# Shaping a minibinder for an Apple domain-containing protein

How does a small helical binder grip a surface where oily side chains lie among charged groups and exposed backbone? It has to cover the nonpolar patches while giving buried polar groups partners to replace the water they lose. That is the problem posed by this site on an Apple domain-containing protein from Bdelloidea.

Target sequence: MWIYVTFIVTISIKIVYLQTCSNFEDGIDRSGPWYAYIQTMLSTDSCCNLCNAEGTRCQSWVFVRAGGTYAPGCYLKQNIPSINETSTNKQYCTSGFKQTSLIMSGRCAYPGGIFELGIDRPGYNYARLLSIDSHPACCAMCQLEGDKCRAWTFIRNGAAGKESGCLLKNQIPPISNVPCVACTSGTK

Starting minibinder, 88 residues: MKLKGYGKDMPDEEALLAKKIANLEDEIDLVERHKKDKPPAAKALAKLLRKDLKKLYKEVPDELKEMKKNIRKMLKELDKIEKEIDAQ

Computed backbone of the complex, before any changes:
């Protein structure tokens, strides 16, 4: 137990940064508009921390490593751009967004949401987001993707050791005949 | 120092546990919603969530009494839902 009164505020700030900077979208290029480019940024952690320090102005970021055709560095963004799944440079990108910017409402919230319990819709995946850790958040991310995202499947961690993840789909796959207890799916 | 390797800060661990609980609350809401229209699927997920909640209860430090109390309440809610499904 930490017994330092003077560190309480510092610990709270670190908790916020660490929580938002612990689930990165490796190999994901969110190639939309940016308002700041920091060429001297050397790590994804620093890029994410700067976005947090920018307050509500920064909603997402992309860290670009050397080796592709994009200028390396940290790109800060006012919105959460759609995933550029056809990017030839996505292997050099790590993206992130503030979880608090992901609005779970309407069809993506209780009681109004429509969630397909125990249903898998295999196929047509254009992204797998390990940064998404609940089915309402997966639904909300599909909404943010606009018309590109037609369906989604969220897979929660289970006894088989699978990591949780949000699968975004550019078509509506048929429902699988094989039940998936760890799956929740949805369509748009 | 990289934040990814940074730490064992106690507030980070409590926040992670709270997030796991919130996610499980959403899963219980899903079970509750489907107890009448998809009883076998709701019961199967309820059994999986009970296992996860019992594991999480052991992981939560005894000092976090309100968090442990919340997990016990969630387990009771799952028991109630399963009884309602069995009574159908």
């Amino acid at each position: 137990m930490w017994i330092y009164v003077t560190f309480i505020v510092t610990i709270s700030i670190k908790i916020v940064y660490l929580q938002t900077c612990s689930n990165f979208e490796d190999g994901i290029d969110r190639s939309g508009p940016w308002y700041a480019y920091i060429q001297t940024m050397l790590s994804t952690d620093s890029c994410c921390n700067l976005c947090n320090a920018e307050g509500t102005r920064c909603q997402s970021w992309v860290f670009v490593r050397a080796g592709g055709t994009y200028a390396p560095g940290c790109y800060l963004k006012q919105n959460i751009p759609s995933i550029n799944e056809t990017s030839t440079n996505k292997q050099y990108c790590t993206s992130g967004f503030k979880q608090t910017s992901l609005i779970m409402s309407g069809r993506c919230a209780y009681p109004g949401g429509i969630f397909e319990l125990g249903i898998d819709r295999p196929g047509y995946n254009y992204a797998r987001l390990l940064s998404i850790d609940s089915h309402p958040a997966c639904c909300a991310m599909c909404q943010l993707e606009g018309d590109k995202c037609r369906a989604w499947t969220f897979i929660r961690n289970g006894a088989a050791g699978k990591e949780s993840g949000c699968l975004l789909k550019n078509q509506i796959p048929p429902i699988s005949n094989v039940p998936c207890v760890a799956c929740t799916s949805g369509t748009k | 120092m990289k934040l990814k390797g940074y730490g064992k800060d106690m507030p980070d661990e409590e926040a992670l546990l709270a997030k796991k609980i919130a996610n499980l609350e959403d899963e219980i809401d899903l079970v509750e919603r489907h107890k009448k229209d998809k009883p076998p699927a709701a019961k199967a997920l309820a059994k999986l969530l009970r296992k996860d909640l019992k594991k999480l209860y052991k992981e939560v430090p005894d000092e976090l009494k309100e968090m442990k109390k919340n997990i016990r309440k969630m387990l009771k809610e799952l028991d109630k839902i399963e009884k309602e499904i069995d009574a159908q």

All structures and binding effects described here are model predictions, not experimental findings. Each design mutates the working design, meaning the best so far, and is compared with it.

## Design 1

What happens with H to V at position 34 and D to G at position 52?

Predicted binding is greatly reduced. In helix 1, binder H34 hydrogen-bonds to the backbone of target F115 and rests against L117, while D52 in helix 2 only grazes target R156. The variant has no reliable pose. Valine cannot make that side-chain bond and glycine can loosen a helix, so either mutation could be responsible.

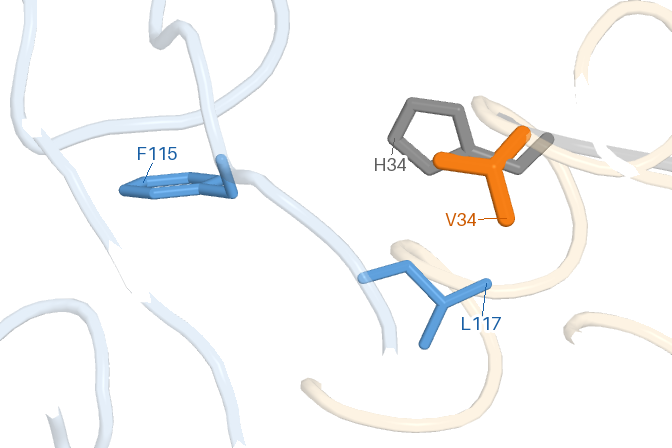
H to V at position 34, overlaid on the earlier pose, with the old side chain gray, the new one orange and target F115 and L117 blue. Throughout, dashed lines are the polar contacts of just the one model drawn; the discussion ignores those that don't recur across predictions.

## Design 2

How do R to I at position 33 and D to A at position 52 fare?

They sharply reduce predicted binding. Binder R33, in helix 1, lies against target Y110 and hydrogen-bonds to the backbone of P111 and G113. With this residue and the lightly engaged D52 both replaced, the binder cannot be placed confidently. Isoleucine's branched shape may fit poorly, but its effect is not isolated.

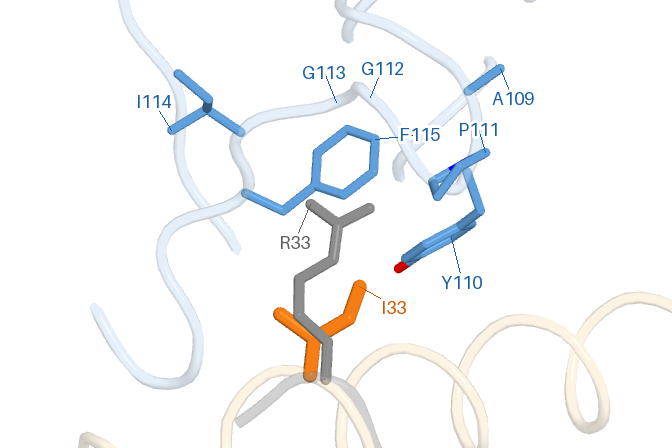
R to I at position 33, overlaid on the earlier pose beside target Y110, P111 and G113.

## Design 3

What does P to V at position 11 do?

Predicted binding is reduced. Binder P11 sits in a loop without any steady target contact, yet the valine variant's placement is uncertain. The contacts do not explain this, though proline's rigidity may help shape the loop.

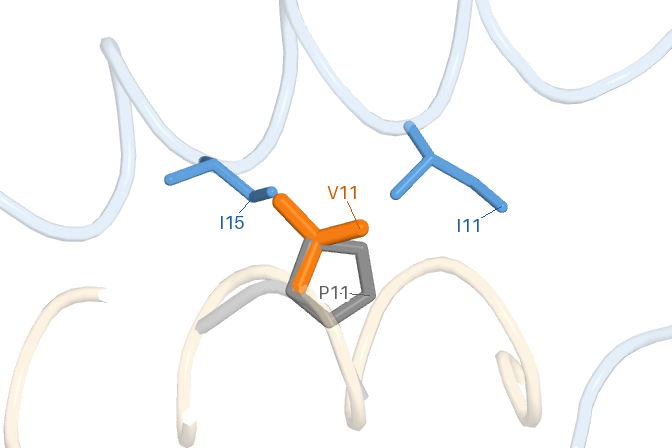
P to V at position 11, overlaid on the earlier pose near target I11 and I15.

## Design 4

What follows from E to L at position 27 with A to S at position 42?

The pair greatly reduces predicted binding. Binder E27 in helix 1 hydrogen-bonds to target H135, whereas A42 in helix 2 merely brushes target L117. No dependable complex emerges. Leucine's inability to keep the hydrogen bond is a plausible cause, although serine may contribute.

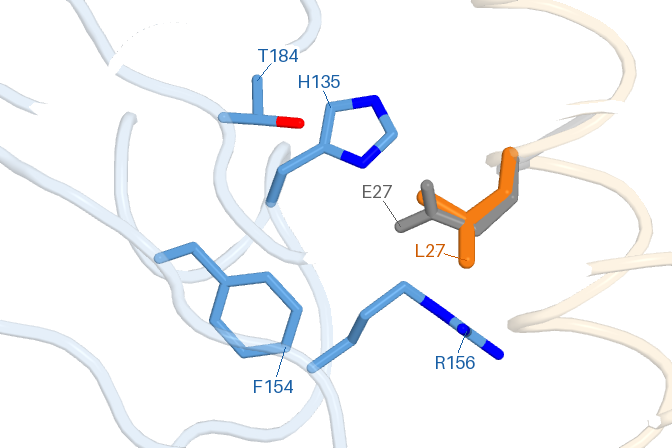
E to L at position 27, overlaid on the earlier pose near target H135 and R156.

## Design 5

How does L to F at position 45 compare?

Here predicted binding is reduced. From helix 2, binder L45 makes a nonpolar contact with target L117, and with phenylalanine the pose becomes uncertain. Both side chains are hydrophobic, which suggests that size or shape matters here.

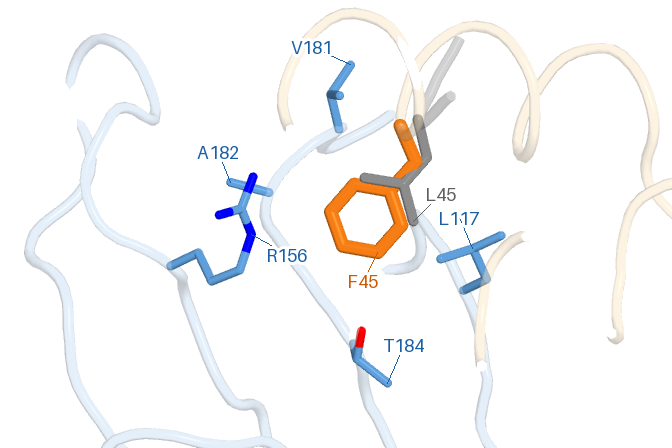
L to F at position 45, with target L117, R156 and V181.

## Design 6

What is the effect of A to G at position 41?

Predicted binding is strongly reduced. The methyl group of binder A41, in helix 2, sits against target L117, and without it the model finds no convincing arrangement. Glycine probably costs both that close packing and some helix stability.

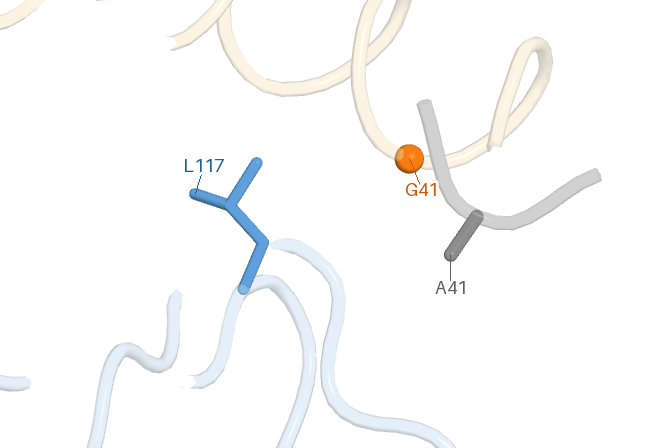
A to G at position 41, beside target L117.

## Design 7

What comes of D to Y at position 12?

Predicted binding is essentially unchanged. Binder D12, early in helix 1, has no steady partner, while tyrosine reaches target L18. As the pose shifts, binder N23 gains a hydrogen bond to target D133 and binder K19 stops packing against it. These changes may offset one another, and the starting sequence remains the working design.

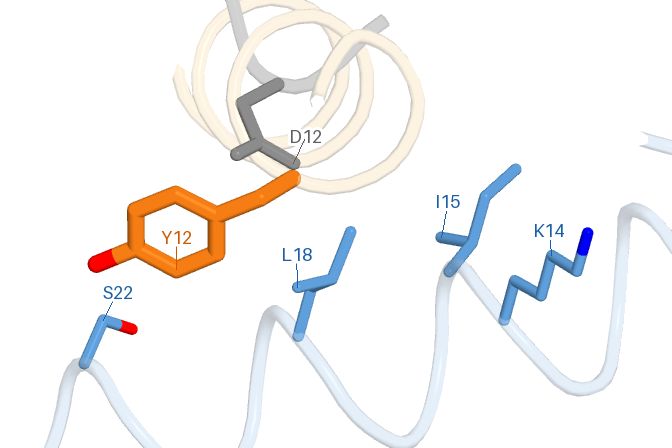
D to Y at position 12, with target K14, I15 and L18.

## Design 8

How does E to Y at position 27 fare?

It greatly reduces predicted binding. Binder E27 hydrogen-bonds to target H135, and with tyrosine in its place there is no trustworthy pose. This single mutation shows that the position matters in its own right. A bulky, neutral ring probably cannot reproduce the carboxylate's interaction.

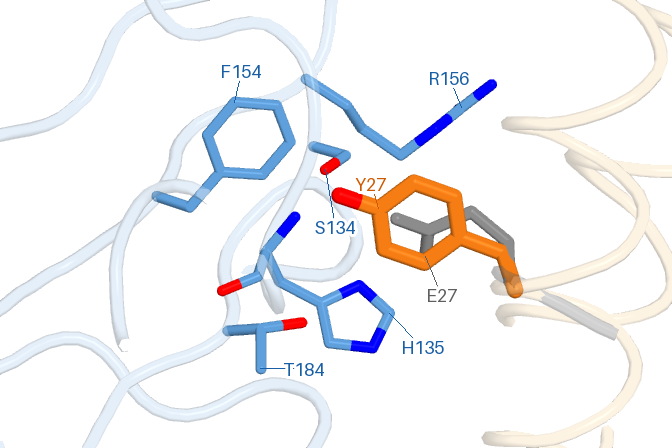
E to Y at position 27, overlaid on the earlier pose near target H135, F154 and R156.

## Design 9

What happens with D to M at position 29?

Predicted binding is improved. Both side chains lie against target Y110 from helix 1, but flexible, nonpolar methionine probably suits an aromatic ring better than a charged carboxylate does. The pose shifts: binder N23 gains a hydrogen bond to target D133, binder D26 meets target P136, and binder K19 loses its packing against D133. M29 joins the working design.

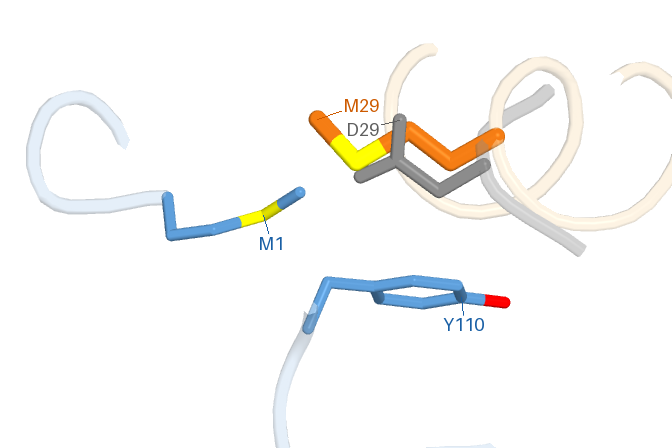
D to M at position 29, with target M1 and Y110.

## Design 10

What do A to V at position 18 and L to Y at position 30 do?

Together they sharply reduce predicted binding. Both are in helix 1, where A18 has no steady contact and L30 nestles among target L117, H135 and T184. The variant cannot be placed reliably. Tyrosine may crowd that pocket, though valine's weaker preference for helices could also matter.

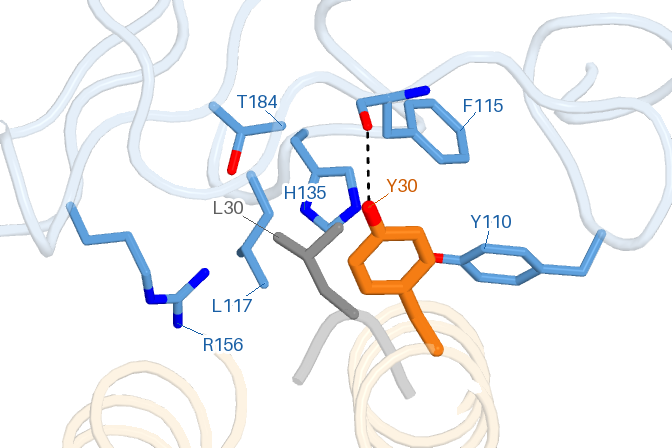
L to Y at position 30, with target L117, H135 and T184.

## Design 11

How do E to A at position 25 and R to E at position 33 compare?

This pair improves predicted binding. In helix 1, E25 has no steady contact, while alanine just reaches target Y4 in a shifted pose. Binder E33 still rests against target Y110 but lacks arginine's hydrogen bonds to the P111 and G113 backbone, so those bonds appear dispensable here. The contacts do not clearly explain the gain, and neither mutation can be credited alone. Both are carried forward.

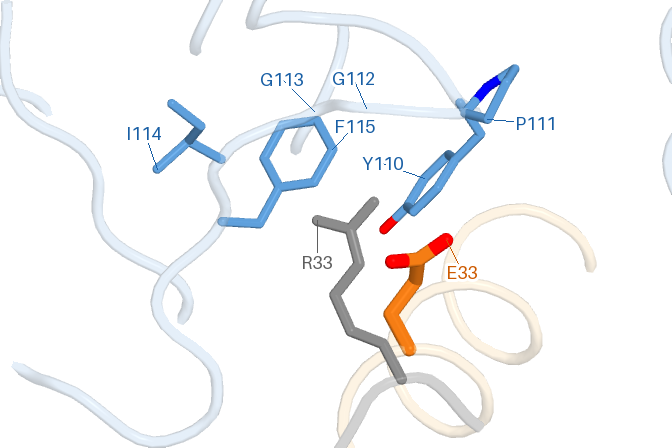
R to E at position 33, with target Y110, P111 and G113.

## Design 12

What is the effect of M to D at position 29?

Predicted binding is greatly reduced. Binder M29 now touches target M1 and Y4 as well as Y110, and restoring aspartate leaves no credible pose. A short, charged side chain seems poorly suited to this nonpolar cluster, in agreement with design 9. The working design keeps methionine.

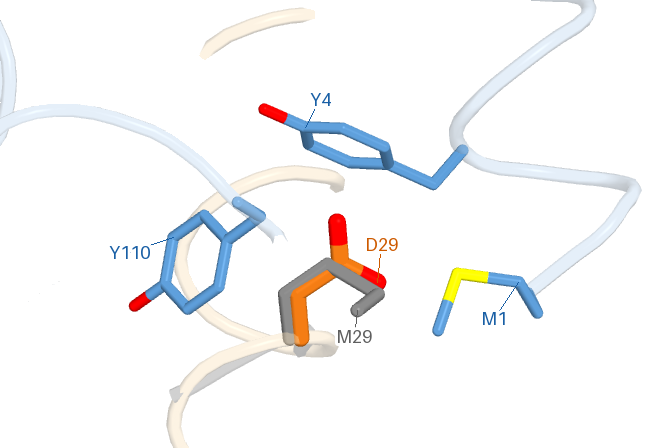
M to D at position 29, overlaid on the earlier pose beside target M1, Y4 and Y110.

## Design 13

What follows from I to L at position 21 with L to F at position 30?

They strongly reduce predicted binding. Binder I21 in helix 1 has no steady contact, while L30 fits against target F115, L117, H135 and T184 and hydrogen-bonds through its backbone to Y110. The variant's placement is unresolved. Phenylalanine may be too bulky for the pocket, but a contribution from position 21 cannot be excluded.

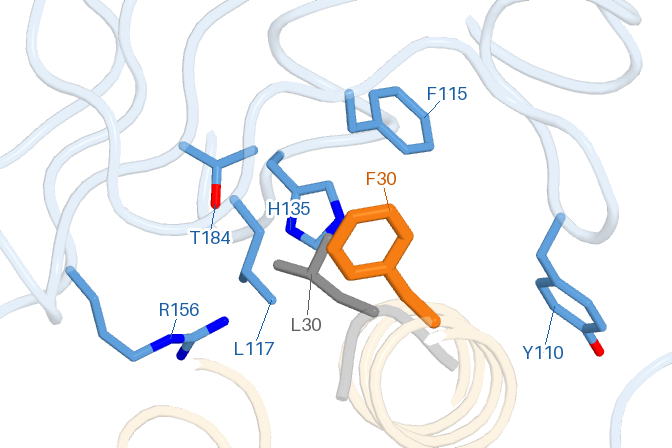
L to F at position 30, with target F115, L117, H135 and T184.

## Design 14

What does A to L at position 18 do?

Predicted binding is sharply reduced. Binder A18 now grazes target I11, and leucine packs against it more fully as the pose shifts. Binder E27 gains packing with target H135, binder L30 does so with Y110, and binder D52 forms a salt bridge with R156. However, binder N23 loses a hydrogen bond and packing with target D133, and L30 leaves target T184. The larger side chain may push helix 1 out of a better position.

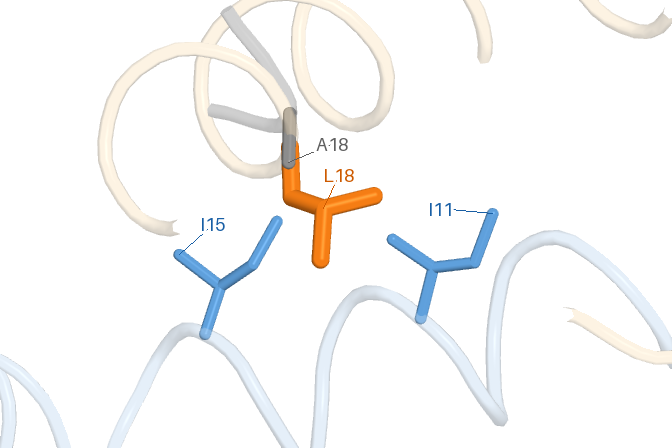
A to L at position 18, with target I11 and I15.

## Design 15

How do E to Q at position 27 and L to F at position 48 fare?

The combination greatly reduces predicted binding. Binder E27 now forms a salt bridge with target R156 alongside its bond to H135, while L48 in helix 2 skims target R156, G158 and V181. No reliable complex is found. Glutamine can hydrogen-bond but lacks the charge for a salt bridge, and phenylalanine adds bulk, so either could account for the loss.

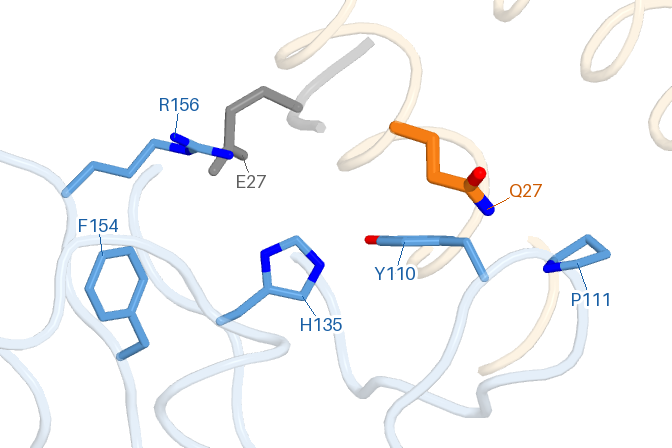
E to Q at position 27, with target H135 and R156.

## Design 16

What comes of L to E at position 3 with L to Q at position 30?

Predicted binding is strongly reduced. Binder L3, in a loop, only brushes target A53, whereas binder L30 occupies the pocket lined by target F115 and L117. The variant has no well-defined pose. Burying a polar amide there is probably costly, although the two mutations are not separated.

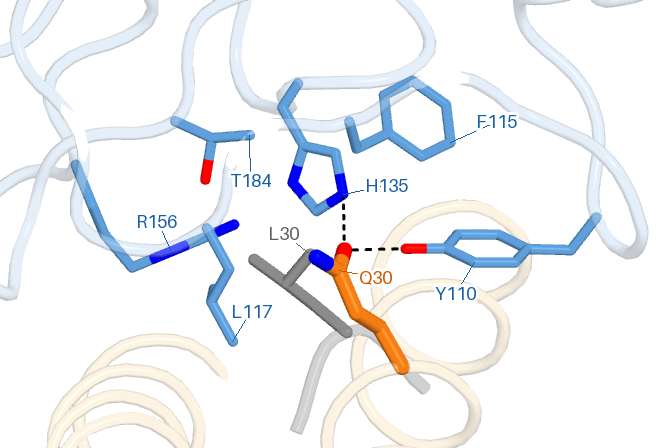
L to Q at position 30, with target F115, L117 and H135.

## Design 17

What happens with D to F at position 26 and L to Y at position 30?

These mutations greatly reduce predicted binding. Binder D26 hydrogen-bonds to target Y4 and lies against P136, one helical turn from the pocket-filling L30. With rings at both positions, the binder's placement is uncertain. Loss of the hydrogen bond, crowding, or both may be responsible.

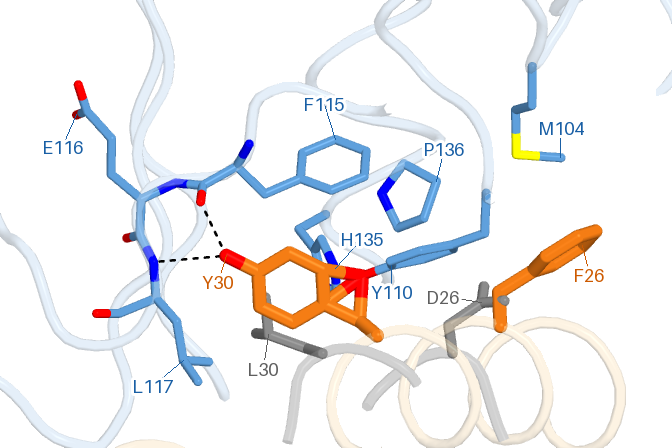
D to F at position 26 and L to Y at position 30, with target F115, L117, H135 and P136.

## Design 18

How does K to R at position 38 compare?

Predicted binding is improved. Binder K38, in the loop between helices 1 and 2, hydrogen-bonds to the backbone of target L117. Arginine keeps that bond and also lies against target I119, probably helped by its broad, flat end group. In the shifted pose, binder E14 gains a salt bridge with target K14, and binder L48 settles against target V181. R38 is kept.

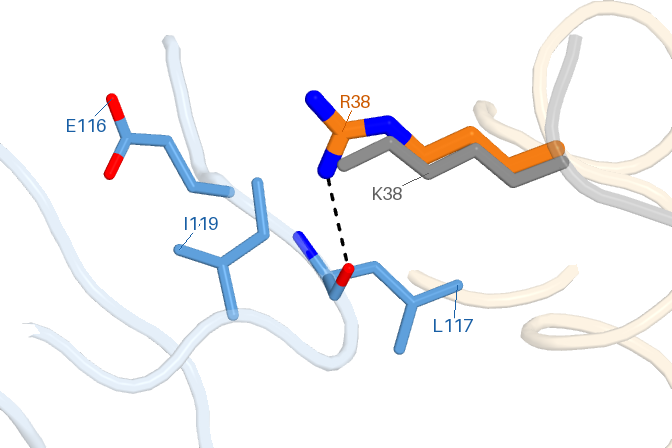
K to R at position 38, with target E116, L117 and I119.

## What does this target want from a binder?

The best design overall carries A25, M29, E33 and R38, and its predicted binding is greatly improved over the start, with a confidently modelled interface.

Final sequence: MKLKGYGKDMPDEEALLAKKIANLADEIMLVEEHKKDRPPAAKALAKLLRKDLKKLYKEVPDELKEMKKNIRKMLKELDKIEKEIDAQ

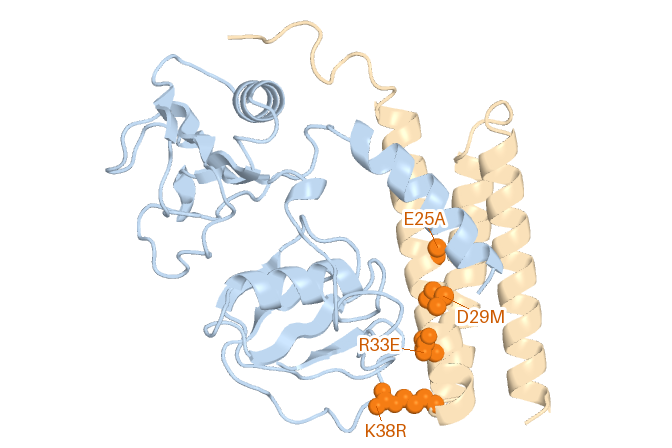
The final complex, with the target pale blue, the binder pale orange and side chains that differ from the start as orange spheres.

The predictions favor a closely fitted nonpolar center on helix 1: leucine at position 30 against target F115, L117, H135 and T184, and methionine at 29 against target M1, Y4 and Y110. From helix 2, alanine at 41 and leucine at 45 cover target L117.

Around that center they favor matched polar partners: glutamate at 27 for target H135 and R156, asparagine at 23 for D133, aspartate at 26 for Y4, and histidine at 34 and arginine at 38 for the backbone of F115 and L117. Binder A25 and E33 are supported only as a pair.

The predictions disfavor aspartate at binder position 29, tyrosine at 27, glycine at 41, phenylalanine at 45, leucine at 18 and valine in place of proline at 11. Aromatic or polar replacements at 30 also look unfavorable, although each comes with a second mutation.